# Substitutions in an antibody Fv against KhpA

The target is the bacterial RNA-binding protein KhpA.

Target sequence: MVTMEEELIAYIARALVDRPGEVTVTKSPGEGLEILQLRVASEDVGKVIGKHGRIARALRTLLSASAHASQTRYALEIID

Starting Fv, numbered sequentially along each chain: VH: DVQLQESGPGLVKPSQSLSLTCSVTGYSITSRGFWNWIRQFPGNKLEWMGYISFGGDLEYNPSLKNRVSITRDTSKNQFFLKLNSVTAEDTARYYCTRQRSAIMYWGQGTLVTVSA VL: DIVMTQSQKFMSTSVGDRVSITCKASQNVVYELAWYQQKPGQSPKLLIYSALVRHTGVPDRFTGSGSGTDFTLTINNMKSEDLADYFCQQRWDYPLTFGAGTKLELK

Modelled complex:
């Protein structure tokens, strides 16, 4: 089952990368915190992290705002 | 497994440059990860100095101003720290690290003493 | 720069105790906080990432809690091998910054 937060992160990541077909978002279940694991092609990792980590921080901010509305706690990991 | 090993002179005179090498085995520094230098002062305070990314992008701690530079030699799978105009306040244990996602891998660290 | 404050530099404890080490960030870092353990002569070892998640191989007696600006590392049933320095570190913004550390000592 894919949540709105998974779809949001995947949608944005696909818009940022050169190989959108290699973007996946999976959820690692946990107690009190859900970890969204974003995977992209190796050459695209820099595009989802961004200079000074700015893109990654923006993704985490959006996720935090969405989690407030859904009352679920999310953290983002950008995986190779 | 990734292994990181720092090397370089353990003693540097004031006003000179500190130069260190991180030799990486088990993983290519151009594949993935952020390759950092972090130092630990007497009294245990840790300071992130900067990174060079797998793609060659650089980021430096502003507190070091223009004294720091990080470079790499991809053919030797090594990256380097140069810190200019050192003083006794730069005496520390210097670590090279690899950050990949939330996980940071640390070398053993090398002690550098700045003394006349 | 985000300042990470560990208000207790030393904590006295006994084997079997529950120990709580605190860390405060000068601004909201959401869950982007890690805890490290460091023993003399060794490099730091990751215990907890994303504020709450134990790294592979870390005993379940280590628990991370908190979010935003206030974070806690709790050691349940403290063991002698847990005597070490503990550091928090934020990854929300550059430069990456660390707390000054908390040393656990025997009473």
């Amino acid at each position: 089952m894919v949540t709105m937060e998974e779809e949001l992160i995947a949608y944005i990541a696909r818009a940022l990368v050169d190989r959108p077909g290699e973007v996946t978002v999976t959820k690692s279940p946990g107690e009190g915190l859900e970890i969204l694991q974003l995977r992209v092609a190796s050459e695209d990792v820099g595009k989802v992290i961004g200079k000074h980590g700015r893109i990654a921080r923006a993704l985490r901010t959006l996720l935090s705002a969405s989690a407030h509305a859904s009352q679920t706690r999310y953290a983002l990991e950008i995986i190779d | 497994d990734v292994q990181l090993q720092e090397s370089g002179p353990g003693l540097v005179k004031p006003s000179q440059s500190l130069s260190l090498t991180c030799s990486v085995t088990g993983y290519s520094i151009t594949s993935r990860g952020f390759w950092n230098w972090i130092r630990q002062f007497p009294g245990n305070k840790l300071e992130w100095m900067g990174y060079i990314s797998f793609g060659g992008d650089l980021e430096y701690n502003p507190s070091l101003k223009n004294r720091v530079s990080i470079t790499r030699d991809t053919s030797k799978n090594q990256f380097f720290l140069k810190l200019n105009s050192v003083t006794a306040e730069d005496t520390a244990r210097y670590y090279c690290t690899r950050q990949r996602s939330a996980i940071m891998y640390w070398g053993q660290g090398t002690l550098v003493t700045v003394s006349a | 720069d985000i300042v990470m404050t560990q208000s207790q530099k030393f904590m006295s404890t006994s084997v079997g105790d529950r120990v709580s080490i605190t860390c405060k960030a000068s601004q909201n870092v959401v869950y982007e906080l890690a805890w490290y353990q460091q023993k003399p002569g060794q490099s730091p070892k990751l215990l907890i990432y994303s504020a709450l998640v134990r790294h592979t191989g870390v005993p379940d007696r280590f628990t991370g809690s908190g979010s935003g600006t206030d974070f806690t590392l709790t050691i349940n049933n403290m063991k002698s091998e847990d005597l070490a320095d503990y550091f928090c570190q934020q990854r929300w913004d550059y430069p990456l910054t660390f707390g000054a550390g908390t040393k656990l000592e025997l009473k």

All structures and binding outcomes here are predicted, not measured.

## Heavy-chain E to D at position 59; light-chain S to F at position 50

In the starting design, our first reference, heavy-chain E59 hydrogen-bonds to target H52, while light-chain S50 grazes target L33, I35 and A75. The mutant is a predicted gain and becomes the reference. D59 keeps the bond, and F50 lies against target I35, A75 and E77. Better coverage of these strands is the likelier cause, though neither substitution is tested alone.

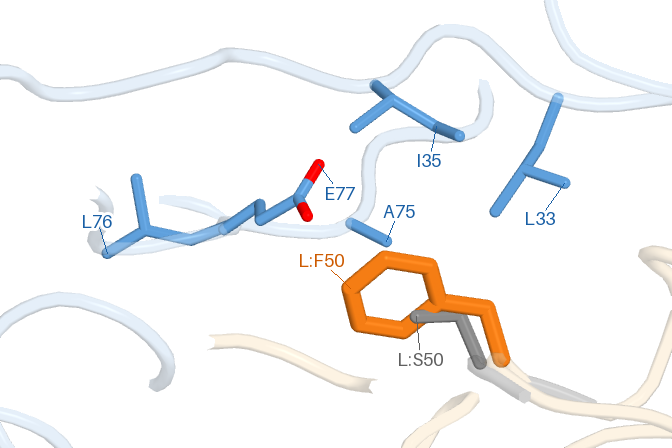
Light-chain S (gray) to F (orange) at position 50, with target I35, A75 and E77 (blue). In every panel, a dashed line is a polar contact in that particular model; the text counts only contacts that most of the models share.

## Heavy-chain R to K at position 32; light-chain Y to L at position 31

Heavy-chain R32 contacts target S42 and D80, and light-chain Y31 rests on target L33 and R73. Predicted binding is essentially unchanged, so the reference stays. K32 retains only D80 and L31 skims target R73 and Y74, but light-chain V53 meets target L33, perhaps compensating.

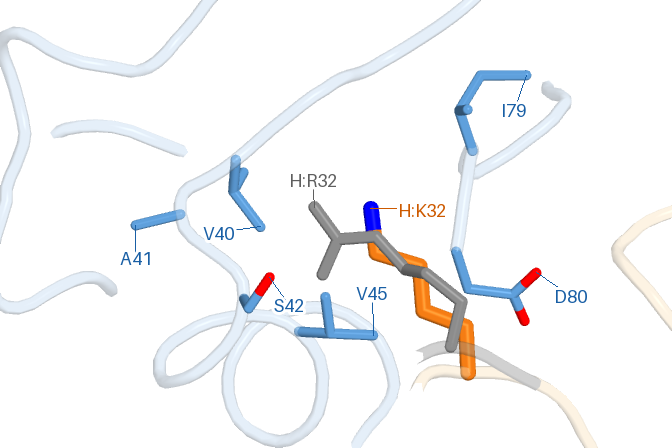
Heavy-chain R to K at position 32, with target S42 and D80.

## Light-chain W to M at position 92

W92 leans on the target's helical R57, R60 and T61. Methionine is predicted to strengthen binding and is kept. It holds R57 and R60 but gives up T61, while heavy-chain R32 gains hydrogen bonds to the target backbone. A flexible side chain may fit the arginines better.

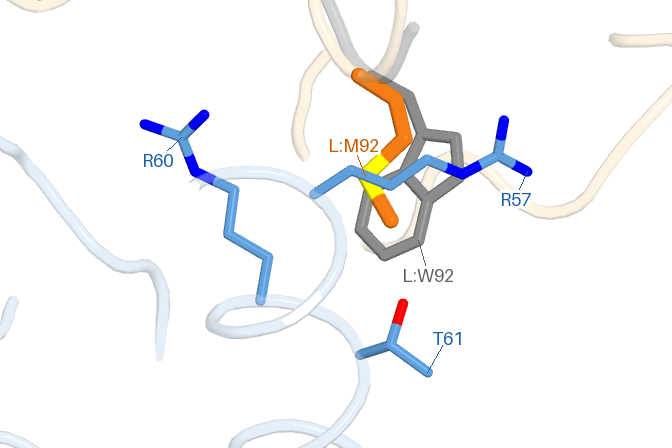
Light-chain W to M at position 92, with target R57, R60 and T61.

## Heavy-chain R to H at position 100; light-chain L to F at position 52

Heavy-chain R100 only brushes target D80, and light-chain L52 sits against target G32 and L33. This pair is a large predicted loss and is dropped. H100 has no stable partner, F52 keeps only L33, and heavy-chain R32 and D59 lose hydrogen bonds, although R32 gains a salt bridge. Either substitution may shift the fit.

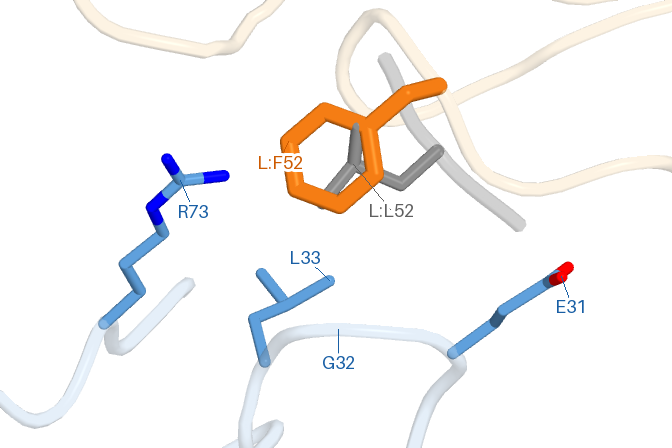
Light-chain L to F at position 52, with target G32 and L33.

## Heavy-chain D to E at position 59; light-chain F to S at position 50

Heavy-chain D59 bonds to target H52, while light-chain F50 covers target I35 and A75 through E77. Reverting both gives a poorer predicted binder, and the reference stands. E59 still bonds to H52, but S50 offers just a hydrogen bond to E77, again suggesting that the ring's packing matters.

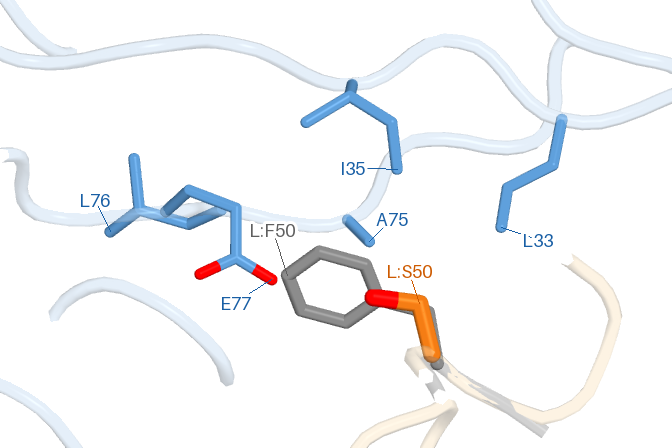
Light-chain F to S at position 50, with target I35, A75 and E77.

## Light-chain Y to I at position 31

Y31 touches target L33, R73 and Y74. The mutant is expected to be a much weaker binder, so tyrosine stays. I31 meets target A75 instead, and light-chain F50, R54 and M92 each lose a contact. Since leucine was tolerated in an earlier pair, isoleucine's branching near the backbone may be the trouble.

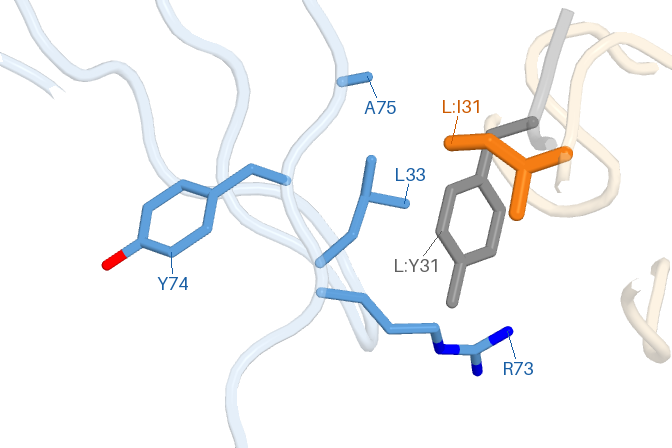
Light-chain Y to I at position 31, with target L33, R73, Y74 and A75.

## Heavy-chain R to G at position 32 and F to R at 34; light-chain D to E at 93

Heavy-chain R32 bonds to the target backbone at V40 and I79, heavy-chain F34 touches target I49, and light-chain D93 pairs with target R57. Together the substitutions are predicted to be helpful, and all carry forward. G32 gives up those bonds, but R34 keeps I49 and adds a salt bridge to target D80. E93 preserves its pairing, and light-chain Y94 gains a backbone bond to target H52. The new bridge plausibly contributes, though it is not isolated.

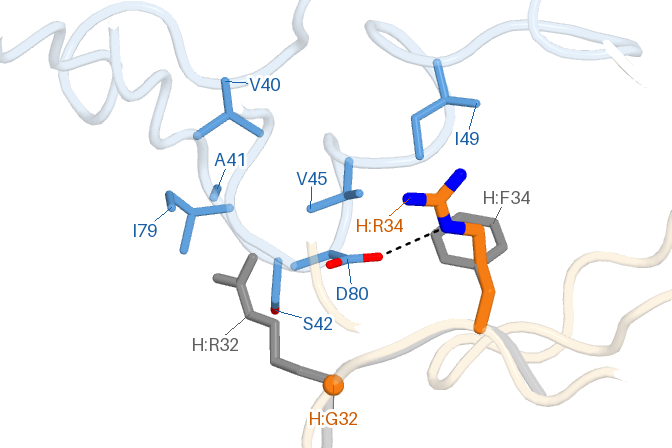
Heavy-chain R to G at position 32 and F to R at 34, with target V40, I49, I79 and D80.

## Light-chain Y to R at position 31 and F to L at 50

Y31 rests on target L33 and R73, and F50 spans target I35 and A75 through E77. The combination is predicted to weaken binding and is set aside. R31 puts positive charge beside R73, and L50 no longer reaches target L76, so repulsion and thinner packing could both count.

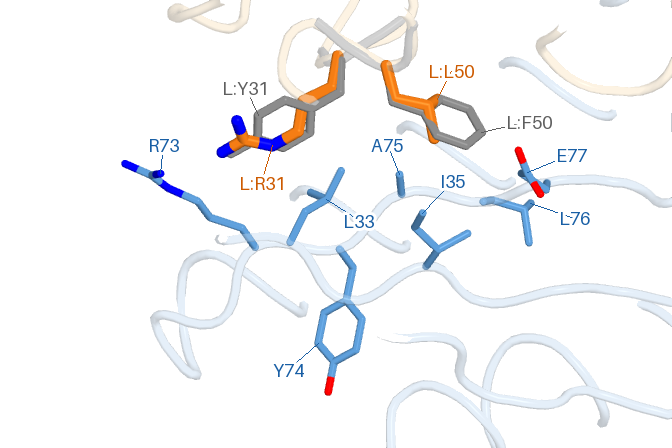
Light-chain Y to R at position 31 and F to L at 50, with target L33, R73 and L76.

## Heavy-chain S to L at position 101; light-chain V to H at 53 and Y to S at 94

Heavy-chain S101 hydrogen-bonds to target E77 and D80. Light-chain V53 grazes target E31 and L33, and light-chain Y94 contacts target H52 and G53. A predicted loss leaves the reference in place. L101 trades both bonds for packing and S94 loses G53, which may outweigh a new bond from H53 to the target's E31 backbone.

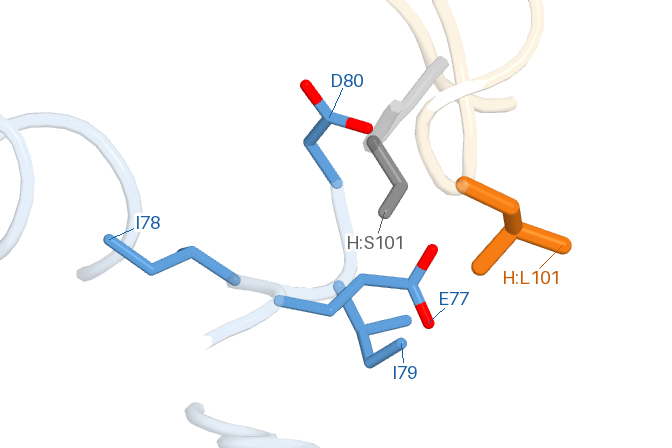
Heavy-chain S to L at position 101, with target E77, I79 and D80.

## Heavy-chain G to K at position 33 and D to N at 57; light-chain E to I at 93

Heavy-chain G33 shares a backbone bond with target D80, heavy-chain D57 skims target G46, and light-chain E93 pairs with target R57. The set is predicted to be harmless but brings no advantage and is not kept. K33 and N57 contribute little contact, while I93 lies against target G53, R54 and R57. That packing, plus a bridge from heavy-chain R100 to target E77, may offset the lost polar contacts.

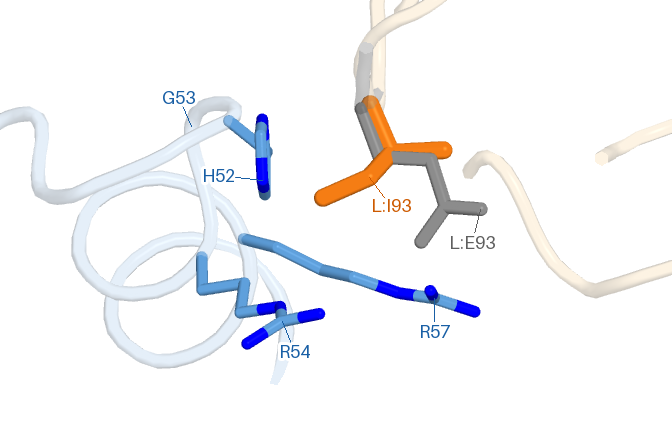
Light-chain E to I at position 93, with target G53, R54 and R57.

## Light-chain E to A at position 32

E32 forms a salt bridge with target R60. Alanine is predicted to be harmful, so glutamate remains. A32 makes no lasting contact and nothing else changes, which points to the lost bridge and its packing.

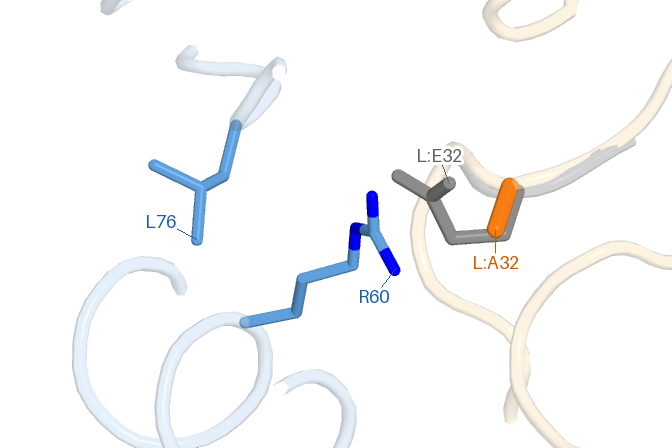
Light-chain E to A at position 32, with target R60 and L76.

## Heavy-chain F to W at position 54; light-chain R to F at position 54

Heavy-chain F54 covers target S42 and V45, while light-chain R54 holds target E31 by a salt bridge and a backbone bond. The mutant is a poorer predicted binder and is discarded. Tryptophan loses V45 and the new light-chain phenylalanine finds no partner; either could be responsible.

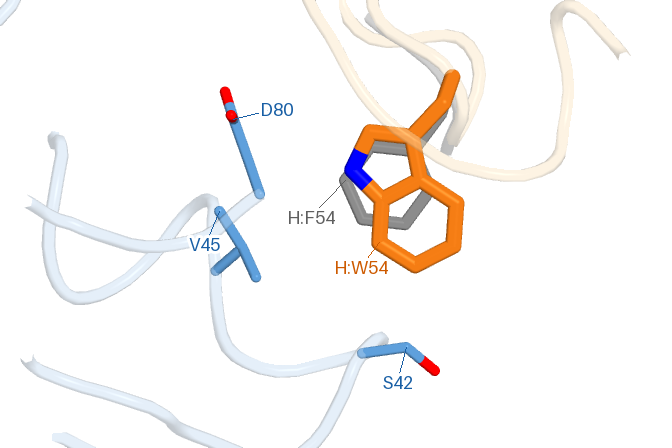
Heavy-chain F to W at position 54, with target S42 and V45.

## Heavy-chain G to R at position 32 and R to L at 34; light-chain M to L at 92

Heavy-chain G32 scarcely reaches target D80, heavy-chain R34 engages target I49 and D80, and light-chain M92 lies along target R57 and R60. The predicted loss is large, and the reference holds. R32 touches D80 and L92 keeps both arginines, but L34 disengages, and heavy-chain G33 and S101 lose their bonds to D80. Disruption of that network is the likely cost.

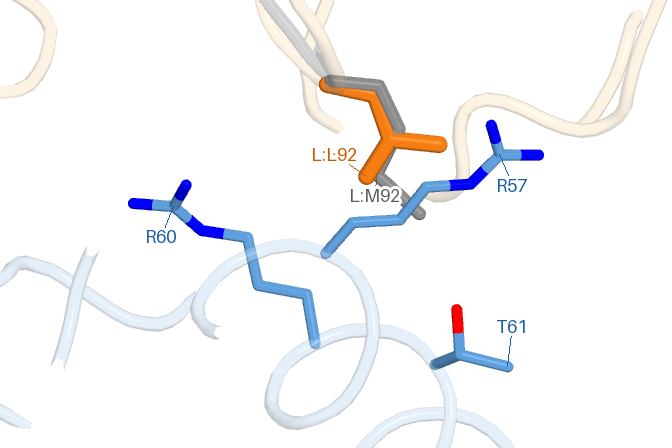
Light-chain M to L at position 92, with target R57 and R60.

## Heavy-chain G to R at position 32 and R to F at 34; light-chain E to Q at 32

Heavy-chain G32 brushes target D80, heavy-chain R34 bridges to it, and light-chain E32 bridges to target R60. This mutant is expected to be a weaker binder and is not adopted. R32 bonds to target S42, F34 touches target I49 and D80, and Q32 bonds to R60. These contacts apparently cannot replace the salt bridges.

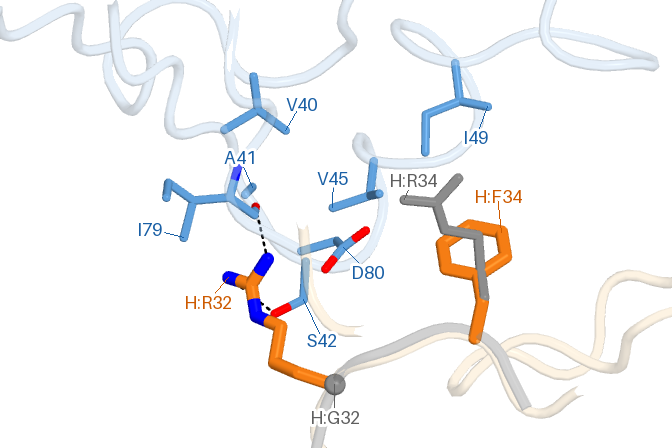
Heavy-chain G to R at position 32 and R to F at 34, with target S42, I49 and D80.

## Heavy-chain G to R at position 32, F to I at 54 and S to V at 101

G32 grazes target D80, F54 rests on target S42 and V45, and S101 bonds to target E77 and D80. The trio is predicted to weaken binding and is dropped. R32 recovers its bonds to the target backbone, but I54 loses contact and V101 lacks the hydroxyl for E77, probably costing more.

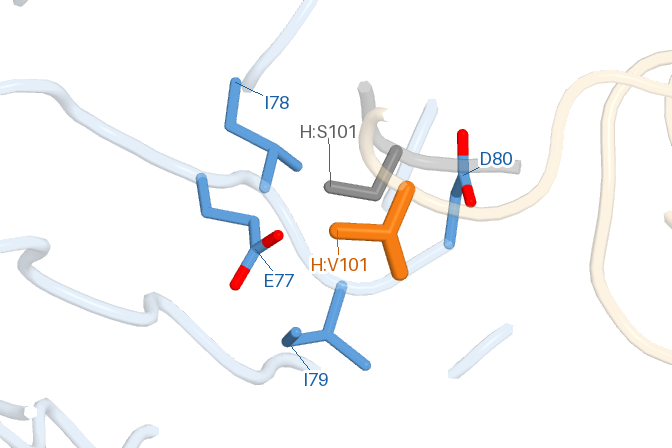
Heavy-chain S to V at position 101, with target E77, I79 and D80.

## Heavy-chain R to E at position 34; light-chain L to M at position 52

Heavy-chain R34 contacts target I49 and D80, and light-chain L52 contacts target G32 and L33. The result is a predicted loss, so neither substitution is kept. M52 retains its neighbours and adds target E31, whereas E34 faces D80 with a like charge, making repulsion the likelier explanation.

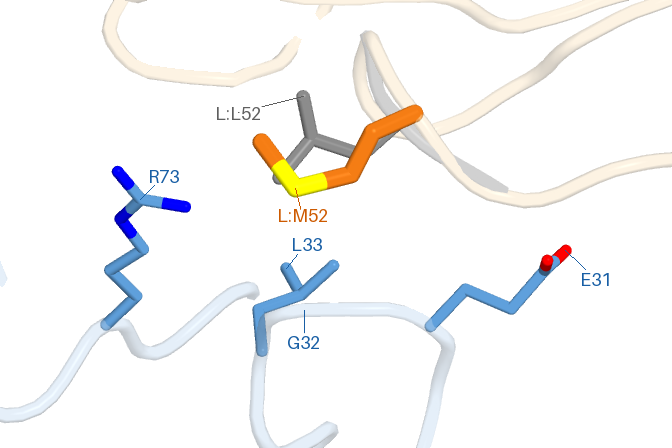
Light-chain L to M at position 52, with target E31, G32 and L33.

## The substitutions carried forward

The best design carries heavy-chain G32, R34 and D59 with light-chain F50, M92 and E93. It is a far better predicted binder than the start, with a confidently modelled interface.

Final sequence: VH: DVQLQESGPGLVKPSQSLSLTCSVTGYSITSGGRWNWIRQFPGNKLEWMGYISFGGDLDYNPSLKNRVSITRDTSKNQFFLKLNSVTAEDTARYYCTRQRSAIMYWGQGTLVTVSA VL: DIVMTQSQKFMSTSVGDRVSITCKASQNVVYELAWYQQKPGQSPKLLIYFALVRHTGVPDRFTGSGSGTDFTLTINNMKSEDLADYFCQQRMEYPLTFGAGTKLELK

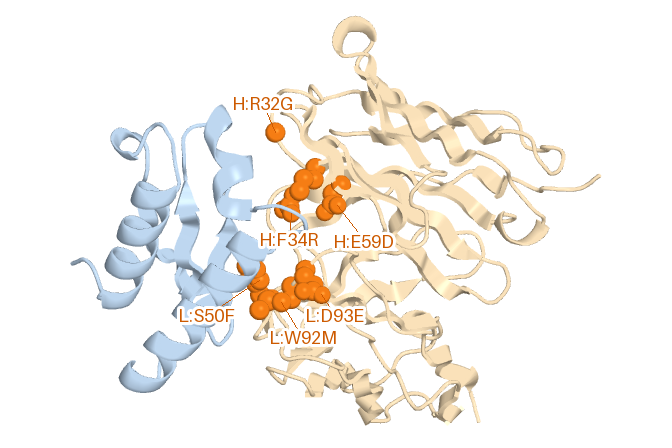
The final complex, with target pale blue, binder pale orange and substituted side chains as orange spheres.

The predictions favor complementary charges, most clearly light-chain E32 against target R60 and, from combined substitutions, heavy-chain R34 against target D80. Light-chain R54 and E93 also pair with target E31 and R57, though the latter bridge appears replaceable.

They also favor aromatic rings at light-chain 31 and 50 over the target's strands, phenylalanine at heavy-chain 54 against target V45, and flexible methionine at light-chain 92. Small polar heavy-chain S101 suits target E77, while heavy-chain D59 and light-chain Y94 hold target H52.

They argue against isoleucine at light-chain 31, like charges beside target R73 or D80, and combinations that strip target D80 of both its salt bridge and its hydrogen bonds.